How does a protein grip a surface where greasy side chains lie among charged ones? It has to cover the hydrocarbon while giving partners to the polar groups it takes out of water. That is our problem on a DUF393 domain-containing protein from Actinomycetota, and our binder is a nanobody.

The target sequence: MTSHTKTVVLLDAECTLCNKFAVFIYPRLHTDSSLQFFGLASETGVELISHLPEDLKKIDSMYLLIDGVPYVRSTAIIKCLQLMKLPYRIIGSLIYLIPKQLRDVLYDFVARKRKSIFGTTDSCIFLSFNKNGDSSTC

The starting nanobody: QVQLVESGGGLVRTGGSLRLSCAASGSINDYFFFKWYRQAPGLQREWIATITPGGGVFYASSVEGRFTGSRENEETVYLYLNNLEPEDTAVYYCEVVDFEEDEHYWGQGTQVTVSS

Folding the sequences together gives this model.
């Protein structure tokens, strides 16, 4: 067990787009980056979210937790990109220059339509990413 | 706009205990996450704990079970250091994070020295 913090992504495990996002990021992580994936409805996901402010729990979004500090919507995407290899780290930093309000509007539109456009899945790909993945992952 | 003052550091013998506090002042809101770090001489700063607005606490594995974080109110948090060892000697820092604006504020630190 490491003495350093862990960075955790919480995603909708039944959402095909969310699973594709995880598949895109995981193999492209920078070698110095550590990132774990859990489902929003998983045992671990529910526990982590229980510590957050109530207003944040109501947001229909992925969550990125860095040392227990939550990030949502477009900011979560950007910070995930910044954990990746080049050129994705640079792309993330450039997208950060876009005003948060605009980025979040686009994020919310995609999030609202994600299941109707990309469908749903029963498969939780997150298990293959974590060393000790189990049913609490999904 | 936010000022942080750490206190409670000092010299203590191995096996002893201390209570550190971090007090924030200025433009305070309900969404501040408080983080504790430490930095031993010649080493990189190490994250220790995060205290959420609701009083939940996340710990680094290196200190879990020995250190306890708590939140008194929106402005003040504590870090209880128990069963201290010489390896815990460091300057302990408090950071406040406004997650909505991704803003970070730091204190100047408080020294903790653990003697054999």

The structures and outcomes here are all predictions, with no affinity measurements behind them. Numbering runs sequentially along each chain, not by an antibody scheme.

The site spans the target's Pro53 and Leu56, a strand bearing Val69 and Pro70, and charged residues including Asp55, Asp67 and Lys79. The nanobody meets it with its three binding loops, CDR1 to CDR3, and part of its framework. Each step makes one mutation in the best design so far.

## Step 1: Pro53 to Ile

We change the binder's Pro53, in CDR2, to Ile, and predicted affinity goes down. This proline rests against the target's own Pro53, and with Ile no reliable pose emerges. Both are hydrophobic, so proline's compact shape or its restraint on the loop may be what matters. We keep Pro.

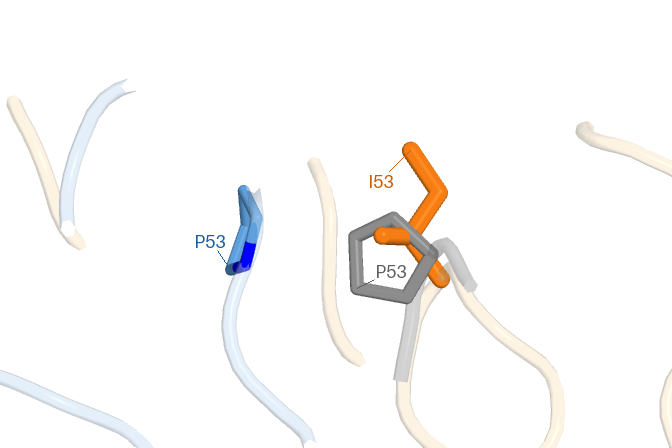
Binder Pro53 to Ile beside target Pro53, with the old side chain gray, the new one orange and target residues blue. Dashes in these pictures mark polar contacts in a single prediction; a bond that most other predictions lack is treated as absent in the text.

## Step 2: Thr50 to Val

What happens with Thr50 to Val, in CDR2, is that predicted binding falls sharply. Thr hydrogen-bonds to the backbone of target Asp67, while the variant has no convincing placement. Val is nearly the same shape but lacks the hydroxyl, which suggests that this bond matters. Thr stays.

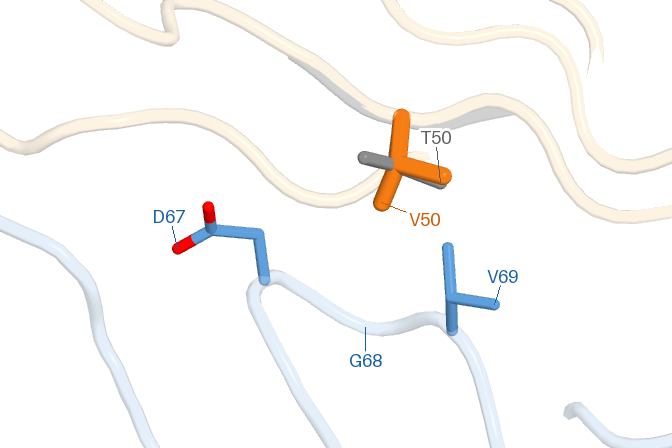
Thr50 to Val, with target Asp67, Gly68 and Val69.

## Step 3: Phe33 to Tyr

What Phe33 to Tyr does to predicted binding is improve it. Both rings, in CDR1, lie against target Val69 and Pro70. Binder positions 33 and 53 lose touch with target Pro53, while the binder's Phe99 reaches Pro70. The added hydroxyl shows no hydrogen bond to the target, so the gain may come from resettled packing. We carry Tyr33 forward.

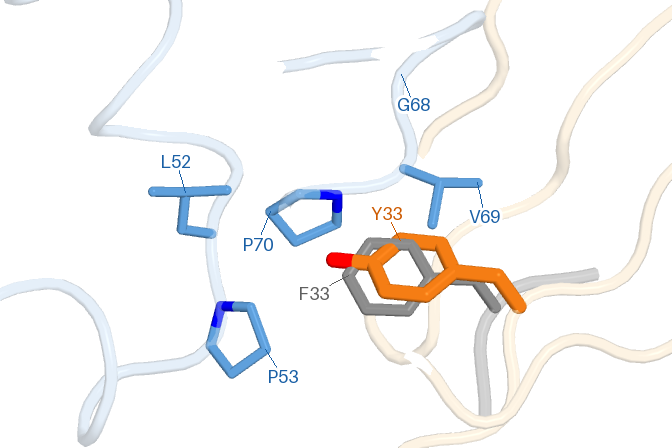
Phe33 to Tyr, with target Leu52, Pro53, Gly68, Val69 and Pro70.

## Step 4: Val97 to Met

Compared with the best design so far, the binder carrying Val97 to Met shows a large loss of predicted affinity. This CDR3 valine only grazes target Val69 and Tyr71, yet Met leaves the pose uncertain. Perhaps the longer chain has no room, or the loop needs valine's branching. We keep Val.

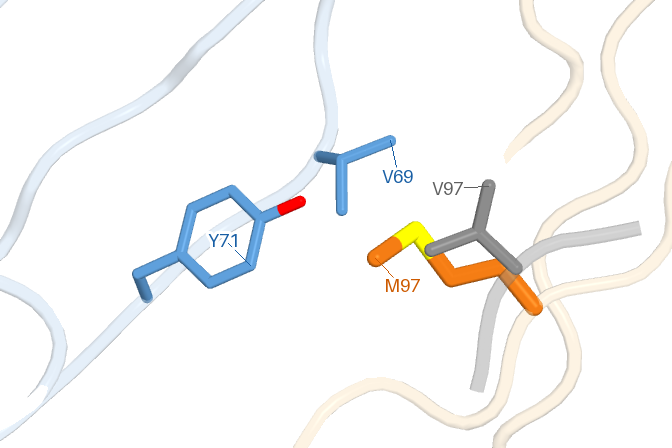
Val97 to Met, with target Val69 and Tyr71.

## Step 5: Tyr33 to His

For Tyr33 to His, the affinity prediction points down. His still meets target Val69 and Pro70 from CDR1, and the binder's Thr50 now also presses against Asp67. The contacts alone don't explain the loss, though a smaller, more polar ring probably covers hydrocarbon less well. Tyr remains.

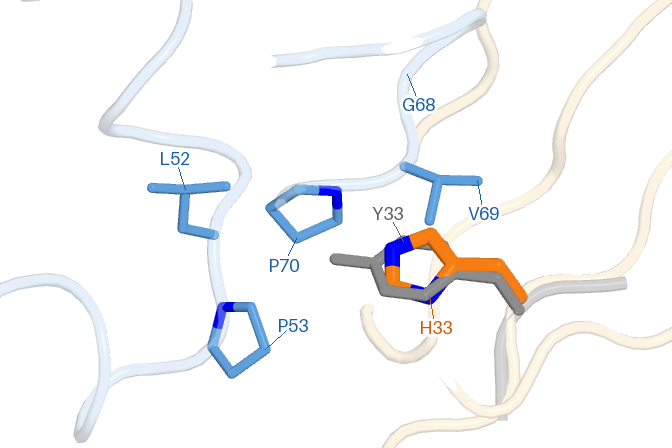
Tyr33 to His, with target Leu52, Pro53, Gly68, Val69 and Pro70.

## Step 6: Asp102 to Gln

With Asp102 to Gln, in CDR3, computed binding drops steeply. Asp forms a salt bridge with target Lys79 and a hydrogen bond with target Tyr96; the variant cannot be placed with confidence. Gln can hydrogen-bond but is neutral and longer, so the short, charged side chain appears important. We keep Asp.

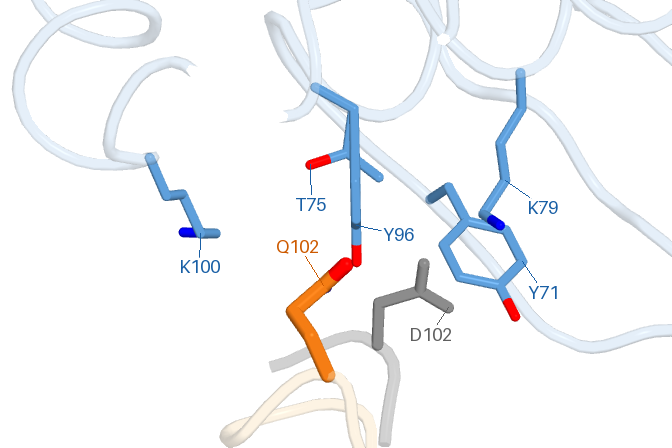
Asp102 to Gln, laid onto the earlier design's pose, with target Tyr71, Thr75, Lys79, Tyr96 and Lys100.

## Step 7: Tyr33 to Val

The effect of Tyr33 to Val is to reduce predicted binding. Val keeps target Val69 but loses Pro70, and the pose shifts. The binder's Thr50 gains contact with target Gly68 and its Glu100 pairs with target Lys100, but its Lys35 loses a salt bridge to Asp67. A broad ring in CDR1 seems to help seat the nanobody, and Tyr stays.

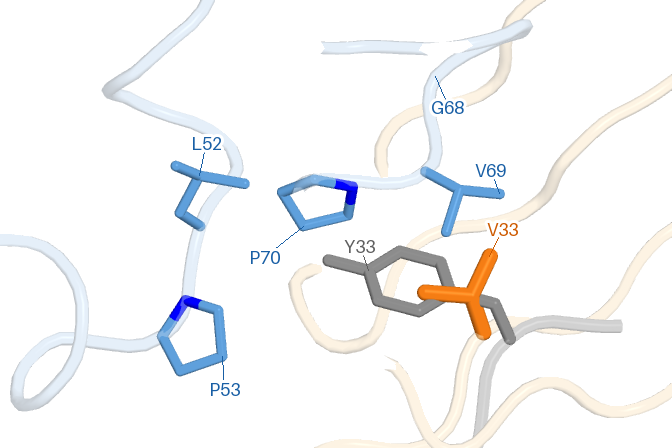
Tyr33 to Val, with target Leu52, Pro53, Gly68, Val69 and Pro70.

## Step 8: His104 to Trp

Against the best design so far, His104 to Trp shows a loss of modelled affinity. This CDR3 histidine brushes target Tyr71, whereas Trp makes no consistent contact. The extra bulk buys no packing, though losing so faint a touch hardly explains the decline. We keep His.

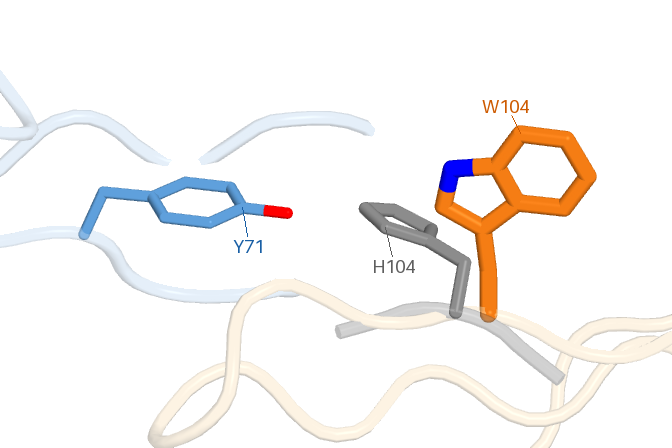
His104 to Trp, with target Tyr71.

## Step 9: Phe99 to Tyr

For Phe99 to Tyr, in CDR3, the affinity prediction points up. The ring keeps target Leu56 and Pro70 and trades Tyr71 for Pro53, while the binder's Tyr31 loses its hydrogen bond to target Asp55. These nonpolar neighbours suit a ring, but the exchange doesn't clearly account for the gain. We carry Tyr99 forward.

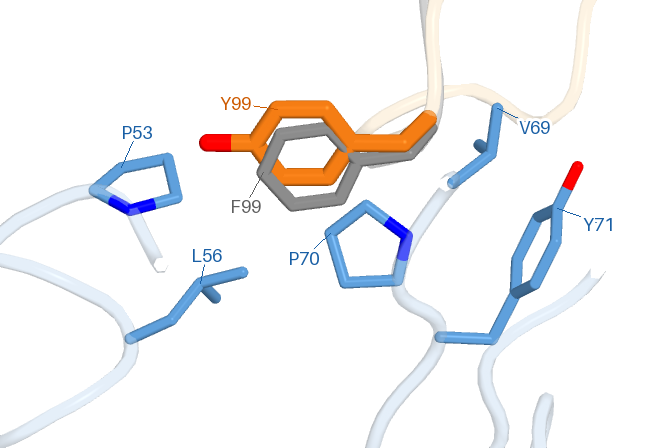
Phe99 to Tyr, with target Pro53, Leu56, Val69, Pro70 and Tyr71.

## Step 10: Tyr59 to Thr

What happens with Tyr59 to Thr is that predicted binding stays about level. In CDR2, Tyr skims target Met1, and Thr just as lightly skims target Thr2 and Ser3. Neither side chain seems to gain much from the target's chain end. Tyr stays.

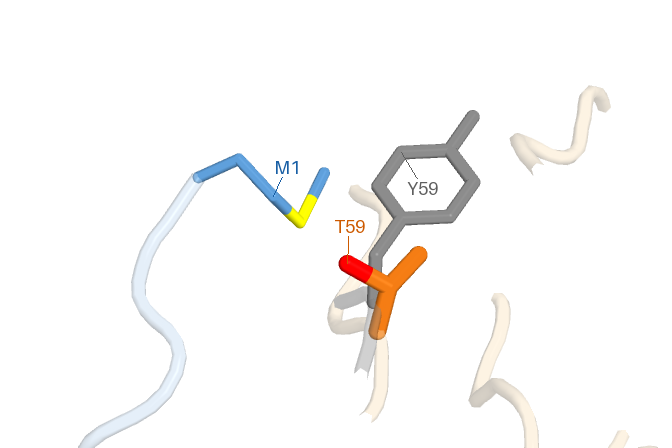
Tyr59 to Thr, with target Met1.

## Step 11: Glu100 to Thr

What Glu100 to Thr does to computed binding is essentially nothing. Either CDR3 side chain makes only glancing contact with target Lys100. Opposite charges look promising, but a loose pairing, probably exposed to water, may be worth little. We keep Glu.

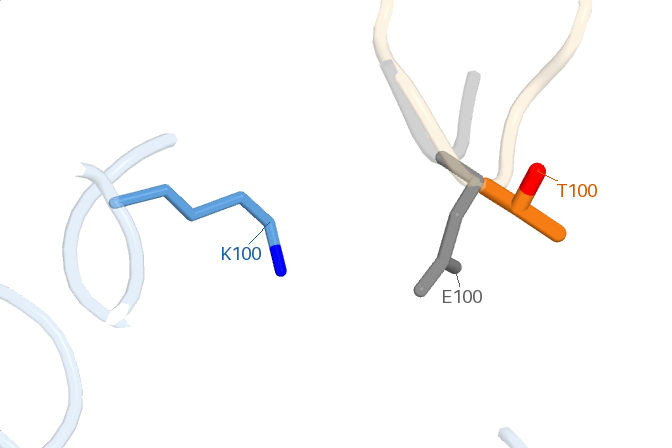
Binder Glu100 to Thr, with target Lys100.

## Step 12: Gly56 to Lys

Compared with the best design so far, the binder carrying Gly56 to Lys shows a gain in predicted affinity. Gly, in CDR2, has no lasting contact, while Lys lies against target His51. No salt bridge appears, so the benefit plausibly comes from lysine's long hydrocarbon stem. We carry Lys56 forward.

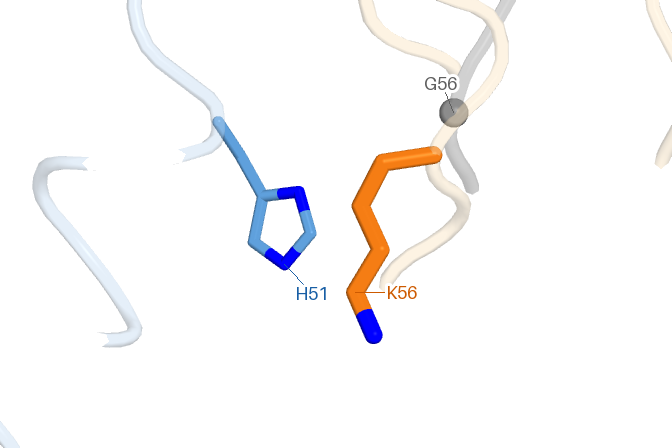
Gly56 to Lys, with target His51.

## Step 13: Tyr99 to Trp

For Tyr99 to Trp, the affinity prediction is about flat. The larger CDR3 ring keeps target Leu56 and Pro70 but loses Pro53. The binder's Tyr31 regains its hydrogen bond to target Asp55, and its Glu100 no longer sits close to that like charge. These changes may offset one another, and Tyr remains.

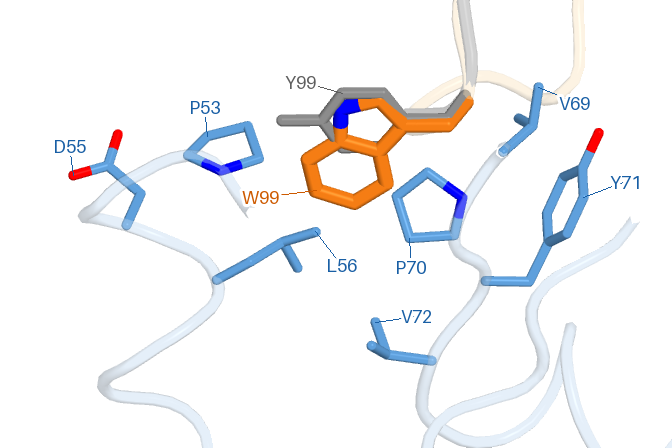
Tyr99 to Trp, with target Pro53, Asp55, Leu56, Val69, Pro70, Tyr71 and Val72.

## Step 14: Tyr99 to Ile

With Tyr99 to Ile, modelled binding more or less stays put. Ile retains only target Pro70. The binder's Tyr31 both hydrogen-bonds to and rests on target Asp55, perhaps compensating, while its Lys35 loses packing against Asp67. So position 99 seems to need neither a ring nor a hydroxyl, and why Phe fares worse is unexplained. We keep Tyr.

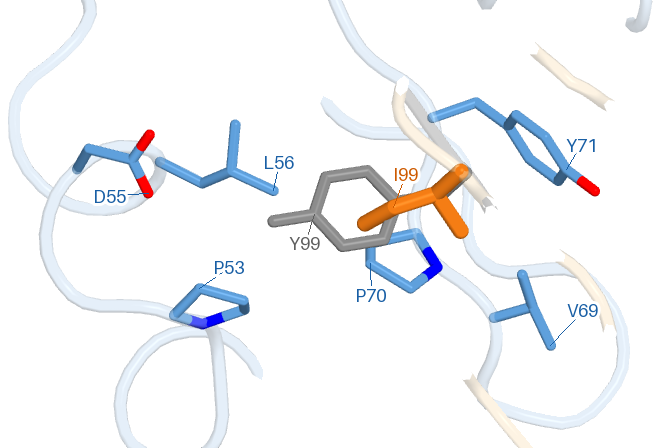
Tyr99 to Ile, with target Pro53, Asp55, Leu56, Val69, Pro70 and Tyr71.

## Step 15: Thr50 to Tyr

The effect of Thr50 to Tyr is to cut predicted binding severely. No dependable pose replaces the one in which CDR2 hydrogen-bonds to the backbone of target Asp67. Tyr has a hydroxyl, but at the far end of a bulky ring. Taken with Val, this suggests the position needs a hydroxyl on a short side chain. Thr stays.

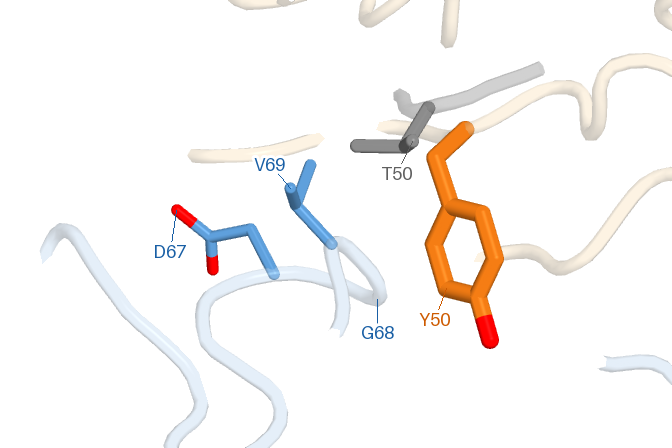
Thr50 to Tyr, with target Asp67, Gly68 and Val69.

## Step 16: Tyr33 to Pro

Against the best design so far, Tyr33 to Pro shows a large loss of expected affinity. Tyr by now covers target Pro53, Val69 and Pro70; Pro reaches only Val69, and the binder's Lys35 loses packing against Asp67. Beyond covering less, proline may distort the CDR1 backbone, which could be why it fares worse than Val. We keep Tyr.

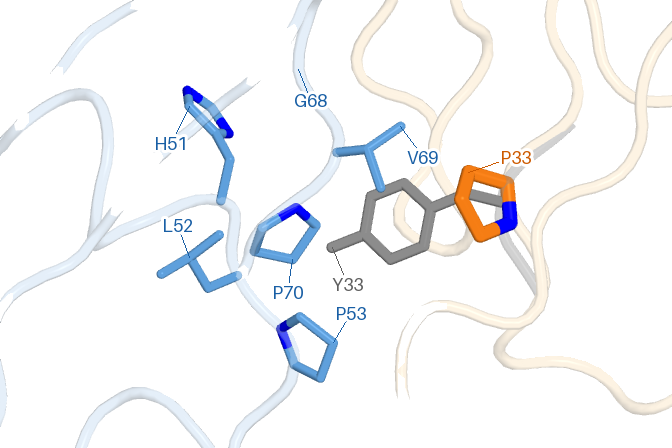
Tyr33 to Pro, with target His51, Leu52, Pro53, Gly68, Val69 and Pro70.

## What this target wants

The best design overall combines Phe33 to Tyr, Phe99 to Tyr and Gly56 to Lys. It is predicted to bind far better than the starting nanobody, with moderate confidence in the modelled interface.

Its sequence: QVQLVESGGGLVRTGGSLRLSCAASGSINDYFYFKWYRQAPGLQREWIATITPGGKVFYASSVEGRFTGSRENEETVYLYLNNLEPEDTAVYYCEVVDYEEDEHYWGQGTQVTVSS

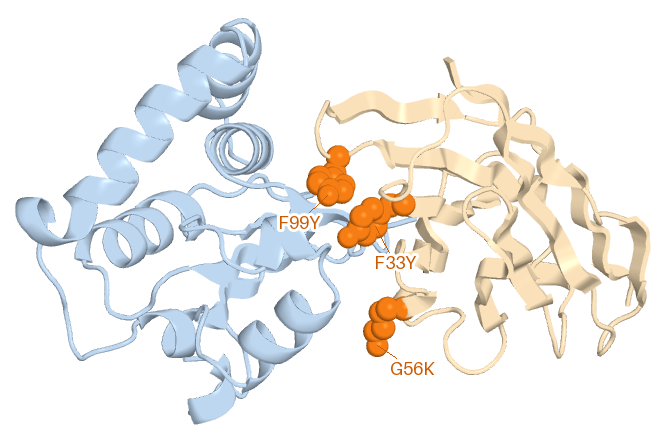
The final complex, with the target pale blue, the binder pale orange and the side chains that differ from the start as orange spheres.

The predictions favor a large aromatic ring at binder position 33, preferably Tyr, over target Pro53, Val69 and Pro70. Position 99, on the same patch, is more forgiving, with Tyr, Trp and Ile about equal. At position 56 they favor Lys, which reaches target His51.

They also favor keeping two polar anchors: Thr50 on the backbone of target Asp67, and Asp102 with target Lys79 and Tyr96. The binder's Lys35, Trp47 and Phe58 add contacts around target Asp67 and Gly68, though none is tested by mutation. Positions 59 and 100 both tolerate Thr.

What the predictions discourage is disturbing those anchors, shrinking the ring at 33, replacing the binder's Pro53 with Ile, or adding bulk at 97 and 104, where even a light contact does not make a position free to change.